The target is a DUF2190 domain-containing protein from bacteria.

Target sequence: MKNFVQEGCYVEVTLPYARLSGEGVLVGTSLFGVCVVDGASGASINIHTEGVYDLTAATGAGTDAVVGAKAYWDNTNKRITPVATSNTYVGVFLAAKATADALARVRLNEMVV

Starting antibody Fv, with heavy (HC) and light (LC) chains each numbered sequentially: VH: EVKLVESGGGLVQPGGSLKLSCATSGFSFRRSDFYWVRQNSEKRLEWVAFINRDGGETFYADIVKGRFTISRDNAKNTLYLQMSRLKSEDTAMYYCTRKGFKVFTYDYELKYDYDWGQGTLVTVSA VL: DIQMTQTTSSLSASLGDRVTISCRASQDVKNSLNWYQQKPDGTVKLLIFYANKLQSGVPSRFSGSGSGTDYSLTISNLEQEDIATYFCQQTYDRPLTFGGGTKLEIL

The predicted pose of the binder on its target:
């Protein structure tokens, strides 16, 4: 196969902001993944674009979710949220999330919307 | 072994100040959220303050808001509670508590570790 | 604020007994409910999370049940080490409120 470059679940990106290993990052408008290693803004690191992760989540009124609800990334606050407005669709909740939960279990949708 | 060790409690007059510390080891401090919880002489437990893992979000119980400040030092793996304008109602055993995940990729329920320190006594009396 | 009520403040039982401790929330907490054991020396440990999930290292004689506003901790085959005060806590919404506690004594 002469046109294969790499599997799309694990890609190298230039970080748009500093991240720790296991944290979510939105690259450009639509490429979301989970950082494999720590990196400063501008560093070249690998991210996972698929799989199930426990990610920092918004808390407070309106942030609860049931299993199967759509999960979005708030790139301003760097949080998973069930709120769609002004946020990027990134996957689904795989566990119920209470309003006080500061982490959410999310299956990434692998893609760009 | 997980350890949370509180210190800095003591006897203080009304209106006074204390700074509590919680030294930690045996887990990833920077990946943990923390609470201060207090227990009064009647054994009632009360949530006091919260700080998240990135240190940018804090929340306080209404009865301590404006008087108490929670903070963390990720380099020293230490949590703090600065208490000011103390009242007799603040007399309690103060516990630091950890909220962190155990990672289970096959478990569809959120799972938290809630580890507690042994407490430090704060007594506010004239 | 969500109020948590444990109507039984103390109870006595014999070794080998089964006891049930109740906890009622003022509103639906959607199984976001923890149970803690506080030993006489003041040490606190998580027993049950999310209403019915057993924490690692906790003996299987502890179990949690309930939904909505009504939750219970059941301790079977009571042992001497089970002398403690038991607290429920809702974890659905801030402030994360606790029940008043139920002190268990073994005769």
């Amino acid at each position: 196969m002469k046109n294969f470059v790499q599997e799309g679940c694990y890609v190298e990106v230039t970080l748009p902001y500093a991240r720790l290993s296991g944290e979510g990052v939105l690259v450009g408008t639509s490429l979301f993944g989970v950082c494999v290693v720590d990196g400063a803004s501008g560093a070249s690191i690998n991210i996972h674009t698929e799989g199930v992760y426990d990610l920092t989540a918004a808390t407070g009124a309106g942030t609860d979710a049931v299993v199967g609800a759509k999960a979005y990334w708030d790139n301003t606050n760097k949080r998973i949220t069930p709120v769609a407005t002004s946020n990027t669709y990134v996957g689904v909740f795989l566990a119920a999330k209470a309003t006080a939960d500061a982490l959410a279990r999310v299956r990434l949708n692998e893609m760009v919307v | 072994e997980v350890k949370l060790v509180e210190s800095g409690g003591g006897l203080v007059q009304p209106g006074g100040s204390l700074k509590l510390s919680c030294a930690t080891s045996g887990f990833s401090f920077r990946r943990s959220d923390f609470y201060w919880v207090r227990q009064n002489s009647e054994k009632r437990l009360e949530w006091v303050a919260f700080i998240n893992r990135d240190g940018g979000e804090t929340f306080y119980a209404d009865i301590v808001k404006g008087r108490f400040t929670i903070s963390r030092d990720n380099a020293k793996n230490t949590l703090y509670l600065q208490m000011s304008r103390l009242k007799s109602e603040d007399t309690a055993m103060y516990y630091c508590t950890r909220k962190g995940f155990k990672v289970f990729t096959y478990d569809y329920e959120l799972k938290y570790d809630y580890d507690w320190g042994q407490g430090t006594l704060v007594t506010v009396s004239a | 604020d969500i109020q948590m009520t444990q109507t039984t403040s103390s109870l006595s039982a014999s070794l080998g007994d089964r006891v049930t401790i109740s906890c009622r929330a003022s509103q639906d907490v959607k199984n976001s409910l923890n149970w803690y054991q506080q030993k006489p020396d003041g040490t606190v440990k998580l027993l049950i999370f999310y209403a019915n999930k057993l924490q690692s290292g906790v003996p299987s004689r502890f179990s949690g049940s309930g939904s909505g506003t009504d939750y219970s901790l059941t301790i079977s085959n009571l042992e001497q080490e089970d002398i403690a005060t038991y607290f429920c806590q809702q974890t659905y919404d801030r402030p994360l409120t606790f029940g008043g506690g139920t002190k268990l004594e073994i005769l």

All structures and binding changes here are computed predictions, not lab measurements.

## Variant 1

HC Glu109 to Ile and HC Tyr112 to Trp change CDR-H3 residues that graze target Arg105 and Asp101/Leu103, respectively. LC Asp93 to Ser, in CDR-L3, replaces a hydrogen bond partner of target Thr99. The variant is predicted to bind about as well as its parent, the starting design, which stays. HC Trp112 packs against target Leu103, perhaps offsetting the lost hydrogen bond, while HC Ile109 finds no lasting partner.

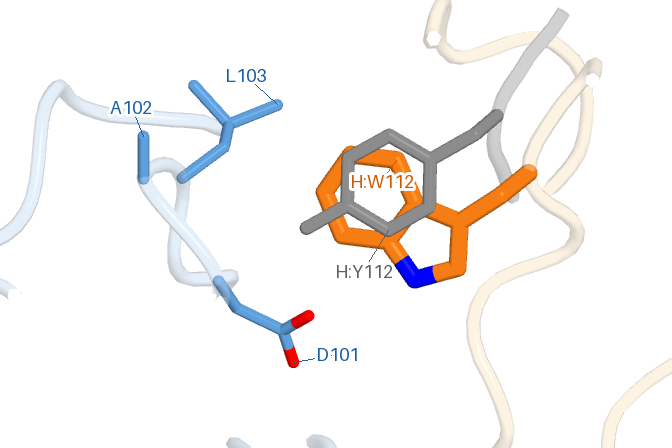
HC Tyr112 to Trp near target Asp101, Ala102 and Leu103, with the old side chain gray, the new orange and the target blue. The close-ups each come from a single predicted structure, whose polar contacts are dashed; the text follows the consensus of the predictions, so the two can differ.

## Variant 2

HC Tyr108 to Arg and HC Leu110 to Gly replace CDR-H3 residues resting on target Leu94 and Ala95/Arg105. LC Thr91 to Asn changes a CDR-L3 residue skimming target Ala98, Ala100 and Asp101. Binding is expected to stay level with the parent, which is kept. The pose shifts and both HC positions lose contact, suggesting their packing is dispensable here.

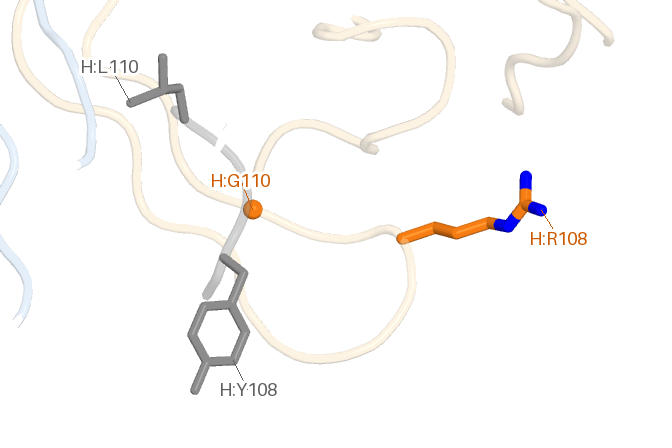
HC Tyr108 to Arg and HC Leu110 to Gly, with the old binder overlaid on the new pose.

## Variant 3

HC Tyr108 to Phe trims the hydroxyl from the ring on target Leu94, and HC Lys111 to His changes a CDR-H3 residue without steady contacts. Predicted affinity increases, making this the new parent. HC Phe108 only brushes the target and HC His111 has no stable partner, so the contacts do not explain the gain.

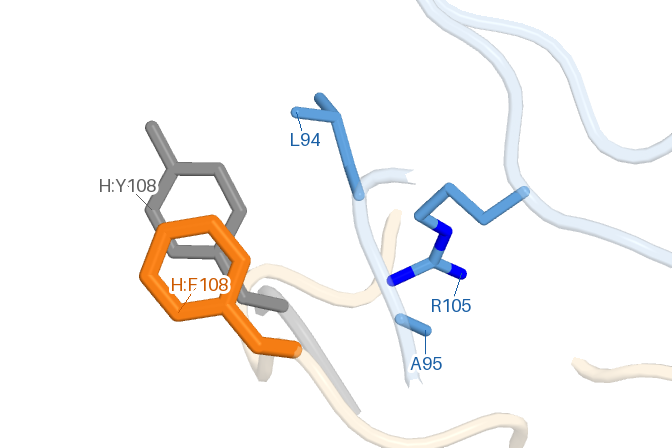
HC Tyr108 to Phe near target Leu94, Ala95 and Arg105.

## Variant 4

HC Phe34 to Met changes a noncontacting CDR-H1 residue, and HC Phe108 to Tyr restores the hydroxyl near target Leu94. LC Arg94 to Phe, in CDR-L3, replaces a hydrogen bond partner of target Thr59. In silico this looks like an upgrade, and all three carry forward. LC Phe94 packs on target Ala100, and HC Glu57 gains contacts with target Ala58 and Thr59. The ring may suit alanine's small nonpolar surface, though its effect is not isolated.

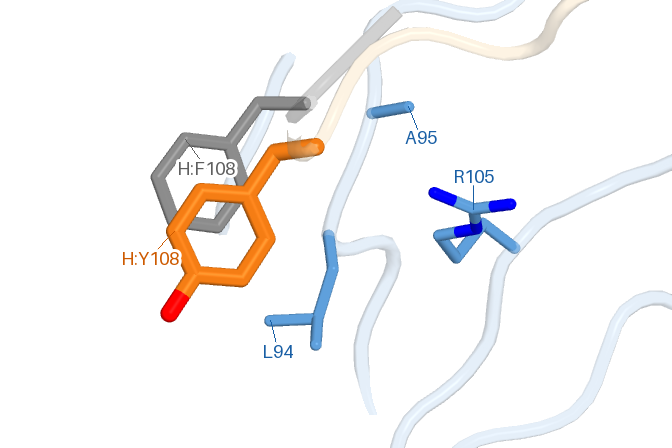
HC Phe108 to Tyr near target Leu94, Ala95 and Arg105.

## Variant 5

HC Glu57 to Tyr (CDR-H2) and HC Lys99 to Arg (CDR-H3) alter salt bridges to target Arg79 and Asp101. HC Phe101 to Ser removes a CDR-H3 ring lying on target Asp54 and Leu103. Per the model, affinity probably falls sharply, so the parent stays. Hydrogen bonds replace both salt bridges, and HC Ser101 scarcely reaches target Leu103. Lost charge pairing and lost packing could both contribute.

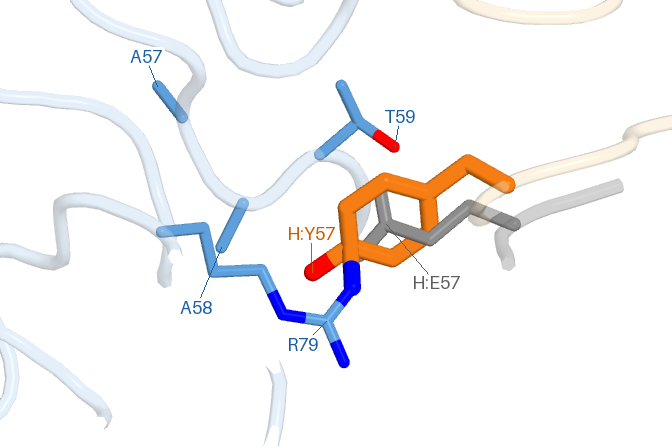
HC Glu57 to Tyr near target Ala58, Thr59 and Arg79.

## Variant 6

HC Lys99 to Trp replaces the partner of target Asp101. In CDR-L3, LC Tyr92 to Phe removes the hydroxyl bonded to target Asp64, and LC Phe94 to Tyr alters the ring on target Ala100. The computed verdict is strongly detrimental, and the parent is retained. Both LC rings still pack, but HC Trp99 makes no steady contact. Leaving two target aspartates without these partners is a likely cost.

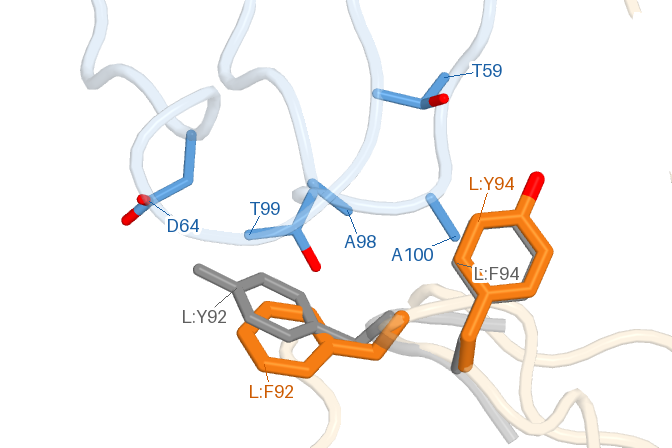
LC Tyr92 to Phe and LC Phe94 to Tyr near target Thr59, Asp64 and Ala100.

## Variant 7

HC Arg30 to Leu changes a CDR-H1 residue packed on target Leu20, and HC Tyr108 to Trp enlarges a ring grazing target Leu94. The variant is predicted to be as good a binder as the parent, which stays. HC Leu30 keeps the contact, suggesting arginine's charge is unnecessary. HC Trp108 packs on target Val52 and Leu94, while HC Leu110 leaves target Ala104.

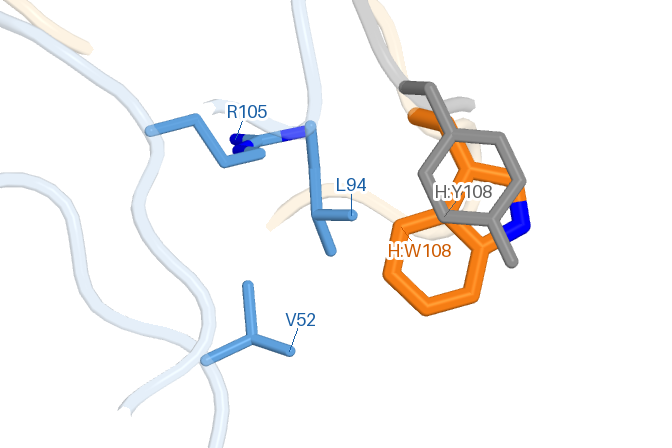
HC Tyr108 to Trp near target Val52, Leu94 and Arg105.

## Variant 8

HC Phe101 to Trp enlarges the ring on target Asp54 and Leu103, and LC Phe94 to Tyr adds a hydroxyl near target Ala100. Binding is expected to decrease, so neither is kept. HC Trp101 loses target Leu103, perhaps through poor fit. LC Tyr94 hydrogen bonds to target Thr59, but LC Tyr92 and LC Asp93 each lose a bond to target Thr99.

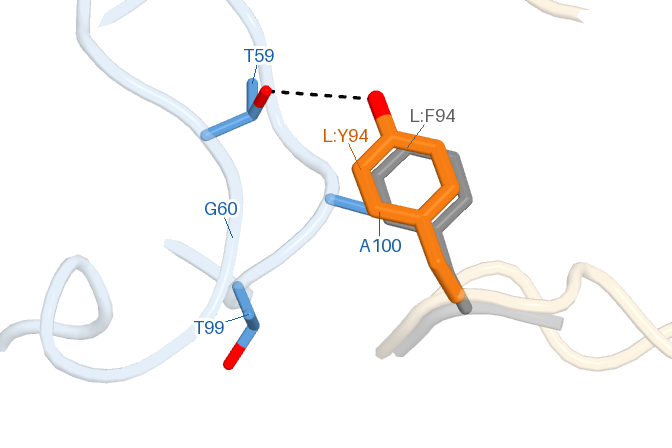
LC Phe94 to Tyr near target Thr59, Gly60, Thr99 and Ala100.

## Variant 9

HC Asp33 to Glu lengthens a CDR-H1 residue just touching target Ala102, and LC Asp93 to Asn neutralizes a partner of target Thr99. Modelled affinity drops, and the parent stands. HC Glu33 packs on target Ala102 and LC Asn93 keeps its hydrogen bond, so local contacts explain little. Elsewhere, the HC Asp107 backbone loses its bond to target Arg105.

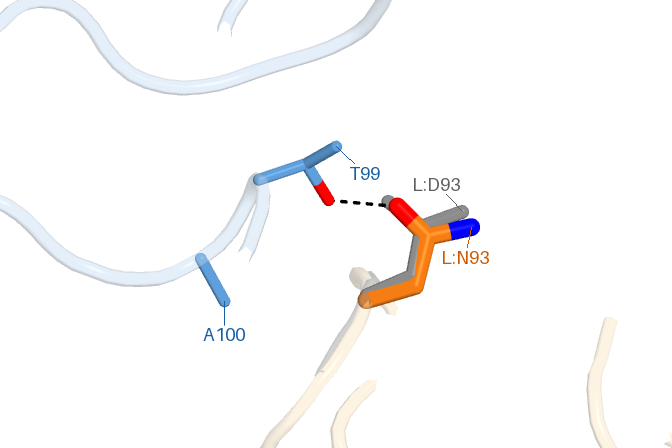
LC Asp93 to Asn near target Thr99 and Ala100.

## Variant 10

HC Tyr108 to Trp and HC Leu110 to Glu change residues that graze target Leu94 and pack on target Ala104/Arg105, respectively. LC Leu96 to Lys charges a CDR-L3 position brushing target Ala100. In silico this is a large downgrade, and the parent remains. LC Lys96 packs on target Ala100, but both HC positions lose most contact and the HC Lys99 salt bridge breaks. Since HC Trp108 was tolerated earlier, the new charges are likelier causes.

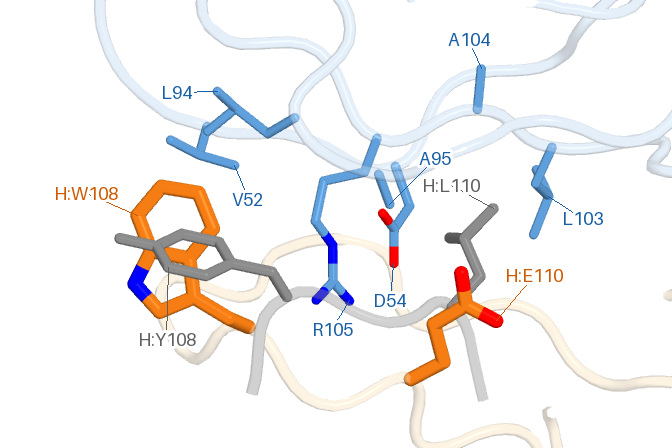
HC Tyr108 to Trp and HC Leu110 to Glu near target Leu94, Ala104 and Arg105.

## Variant 11

HC Arg30 to Ile and HC Leu110 to Pro replace residues packed on target Leu20 and Ala104/Arg105. The model suggests affinity is essentially unaltered, so the parent stays. HC Ile30 retains its packing, while HC Pro110 only skims target Ala95 and Ala96. Leucine again seems dispensable at HC 110.

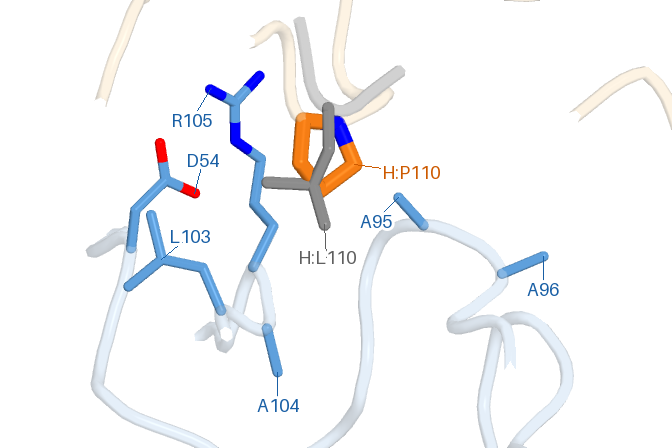
HC Leu110 to Pro near target Ala95, Ala96, Ala104 and Arg105.

## Variant 12

HC Arg30 to Asn shortens the residue on target Leu20, and HC Asp54 to Ser replaces a CDR-H2 salt bridge partner of target Arg79. The pair is judged highly detrimental to predicted binding and is dropped. HC Asn30 hardly reaches target Leu20, HC Ser54 loses contact, and HC Glu57 stops packing on target Arg79. The missing salt bridge is a plausible cause, although lost packing may contribute.

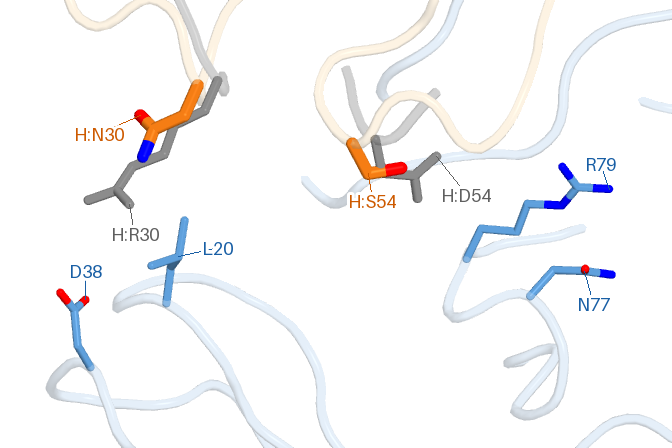
HC Arg30 to Asn and HC Asp54 to Ser near target Leu20 and Arg79.

## Variant 13

HC Ser32 to Asp changes a noncontacting CDR-H1 residue, and HC Phe59 to Tyr alters a CDR-H2 ring on target Thr59 and Gly60. The variant is predicted to be a better binder and becomes the parent. HC Tyr59 hydrogen bonds to both residues, while HC Asp32 stays out of contact. HC Arg53 gains a bond to target Thr56, and HC Glu57 sheds some contacts. The new hydroxyl plausibly helps by satisfying the loop's polar groups, though it is not tested alone.

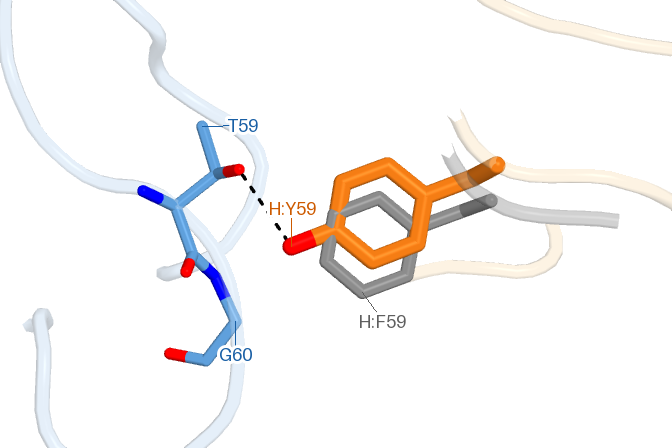
HC Phe59 to Tyr near target Thr59 and Gly60.

## Variant 14

HC Tyr108 to Leu replaces a ring now packed on target Val67. LC Asp93 to Glu and LC Phe94 to Trp enlarge the partners of target Thr99 and Ala100. Binding is expected to weaken, so the parent is kept. HC Leu108 and LC Glu93 make only glancing contact. LC Trp94 hydrogen bonds to target Thr59 while HC Tyr59 loses a bond there, hinting at competition.

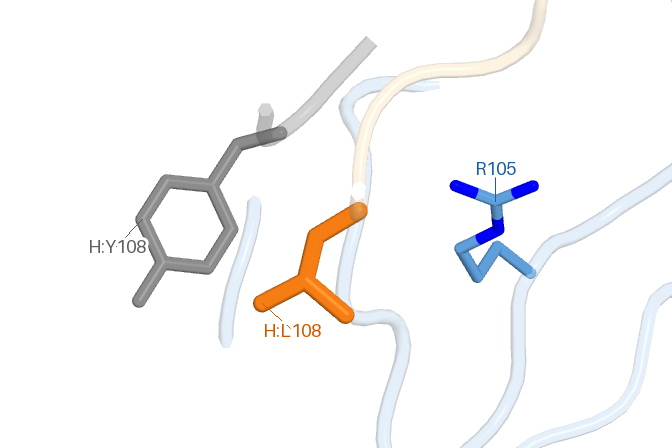
HC Tyr108 to Leu near target Arg105, with the old binder overlaid on the new pose.

## Variant 15

HC Glu57 to Phe, HC Tyr108 to Met and LC Phe94 to Val replace the partners of target Arg79/Thr59, Val67 and Ala100, respectively. Predicted affinity falls steeply, and the parent stays. The model cannot place this variant reliably, so its contacts are unknown. Losing the HC Glu57 charge is one candidate cause, consistent with variant 5.

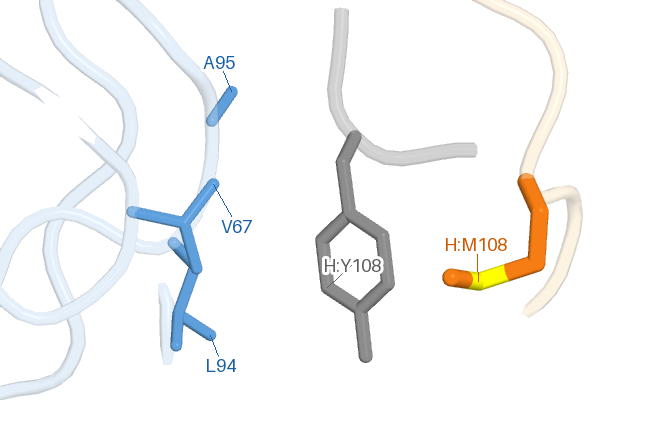
HC Tyr108 to Met, overlaid on the parent's pose, near target Val67, Leu94 and Ala95.

## Variant 16

HC Tyr59 to Arg replaces the hydrogen bond partner of target Thr59 and Gly60. HC Leu110 to Lys changes a residue now resting on target Ala95, Lys97 and Asp101. In silico it looks like a wash, and the parent remains. HC Arg59 still bonds to target Thr59, and HC Lys110 forms a salt bridge with target Asp101. Lost backbone bonds elsewhere may cancel that gain.

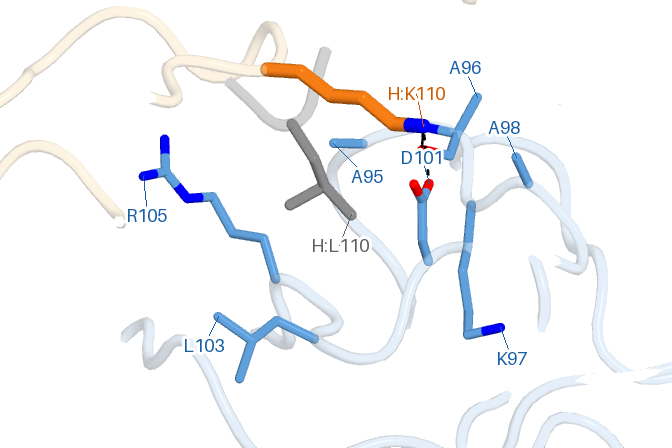
HC Leu110 to Lys near target Ala96, Lys97 and Asp101.

## What the predictions favor

The best design is variant 13, predicted to bind far better than the start, with a confidently modelled interface. It carries HC Ser32 to Asp, HC Phe34 to Met, HC Phe59 to Tyr, HC Lys111 to His and LC Arg94 to Phe.

Final sequence: VH: EVKLVESGGGLVQPGGSLKLSCATSGFSFRRDDMYWVRQNSEKRLEWVAFINRDGGETYYADIVKGRFTISRDNAKNTLYLQMSRLKSEDTAMYYCTRKGFKVFTYDYELHYDYDWGQGTLVTVSA VL: DIQMTQTTSSLSASLGDRVTISCRASQDVKNSLNWYQQKPDGTVKLLIFYANKLQSGVPSRFSGSGSGTDYSLTISNLEQEDIATYFCQQTYDFPLTFGGGTKLEIL

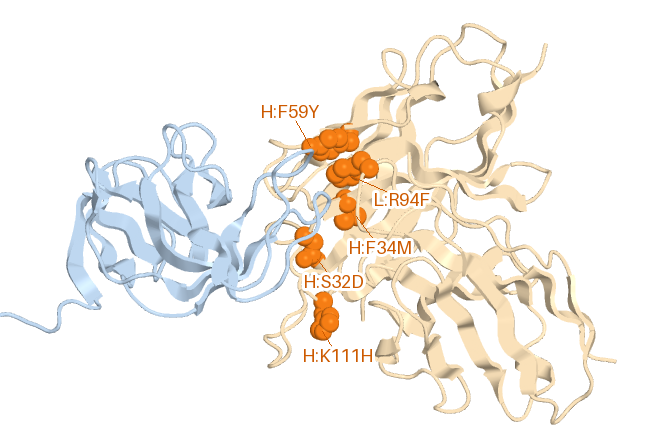
The final complex, with the target pale blue, the binder pale orange and changed side chains as orange spheres.

Substitutions always come in groups, so assignments to single positions are inferences. The predictions favor complementary charges: acidic HC Asp54 and HC Glu57 against target Arg79, and HC Lys99 against target Asp101. They also favor hydrogen bond donors, with Tyr or Arg at HC 59 for target Thr59 and LC Tyr92 for target Asp64. The LC Tyr92 backbone also pairs with target Thr99 and Ala100.

Phenylalanine suits both HC 101, on target Leu103, and LC 94, on target Ala100. HC 30 appears to need only enough nonpolar surface to cover target Leu20, while HC 108 and HC 110 tolerate varied side chains.

The changes to avoid are removing those salt bridges or the LC Tyr92 hydroxyl, resizing either phenylalanine, and introducing HC Glu110 together with LC Lys96. Each appears only in variants predicted to bind less well.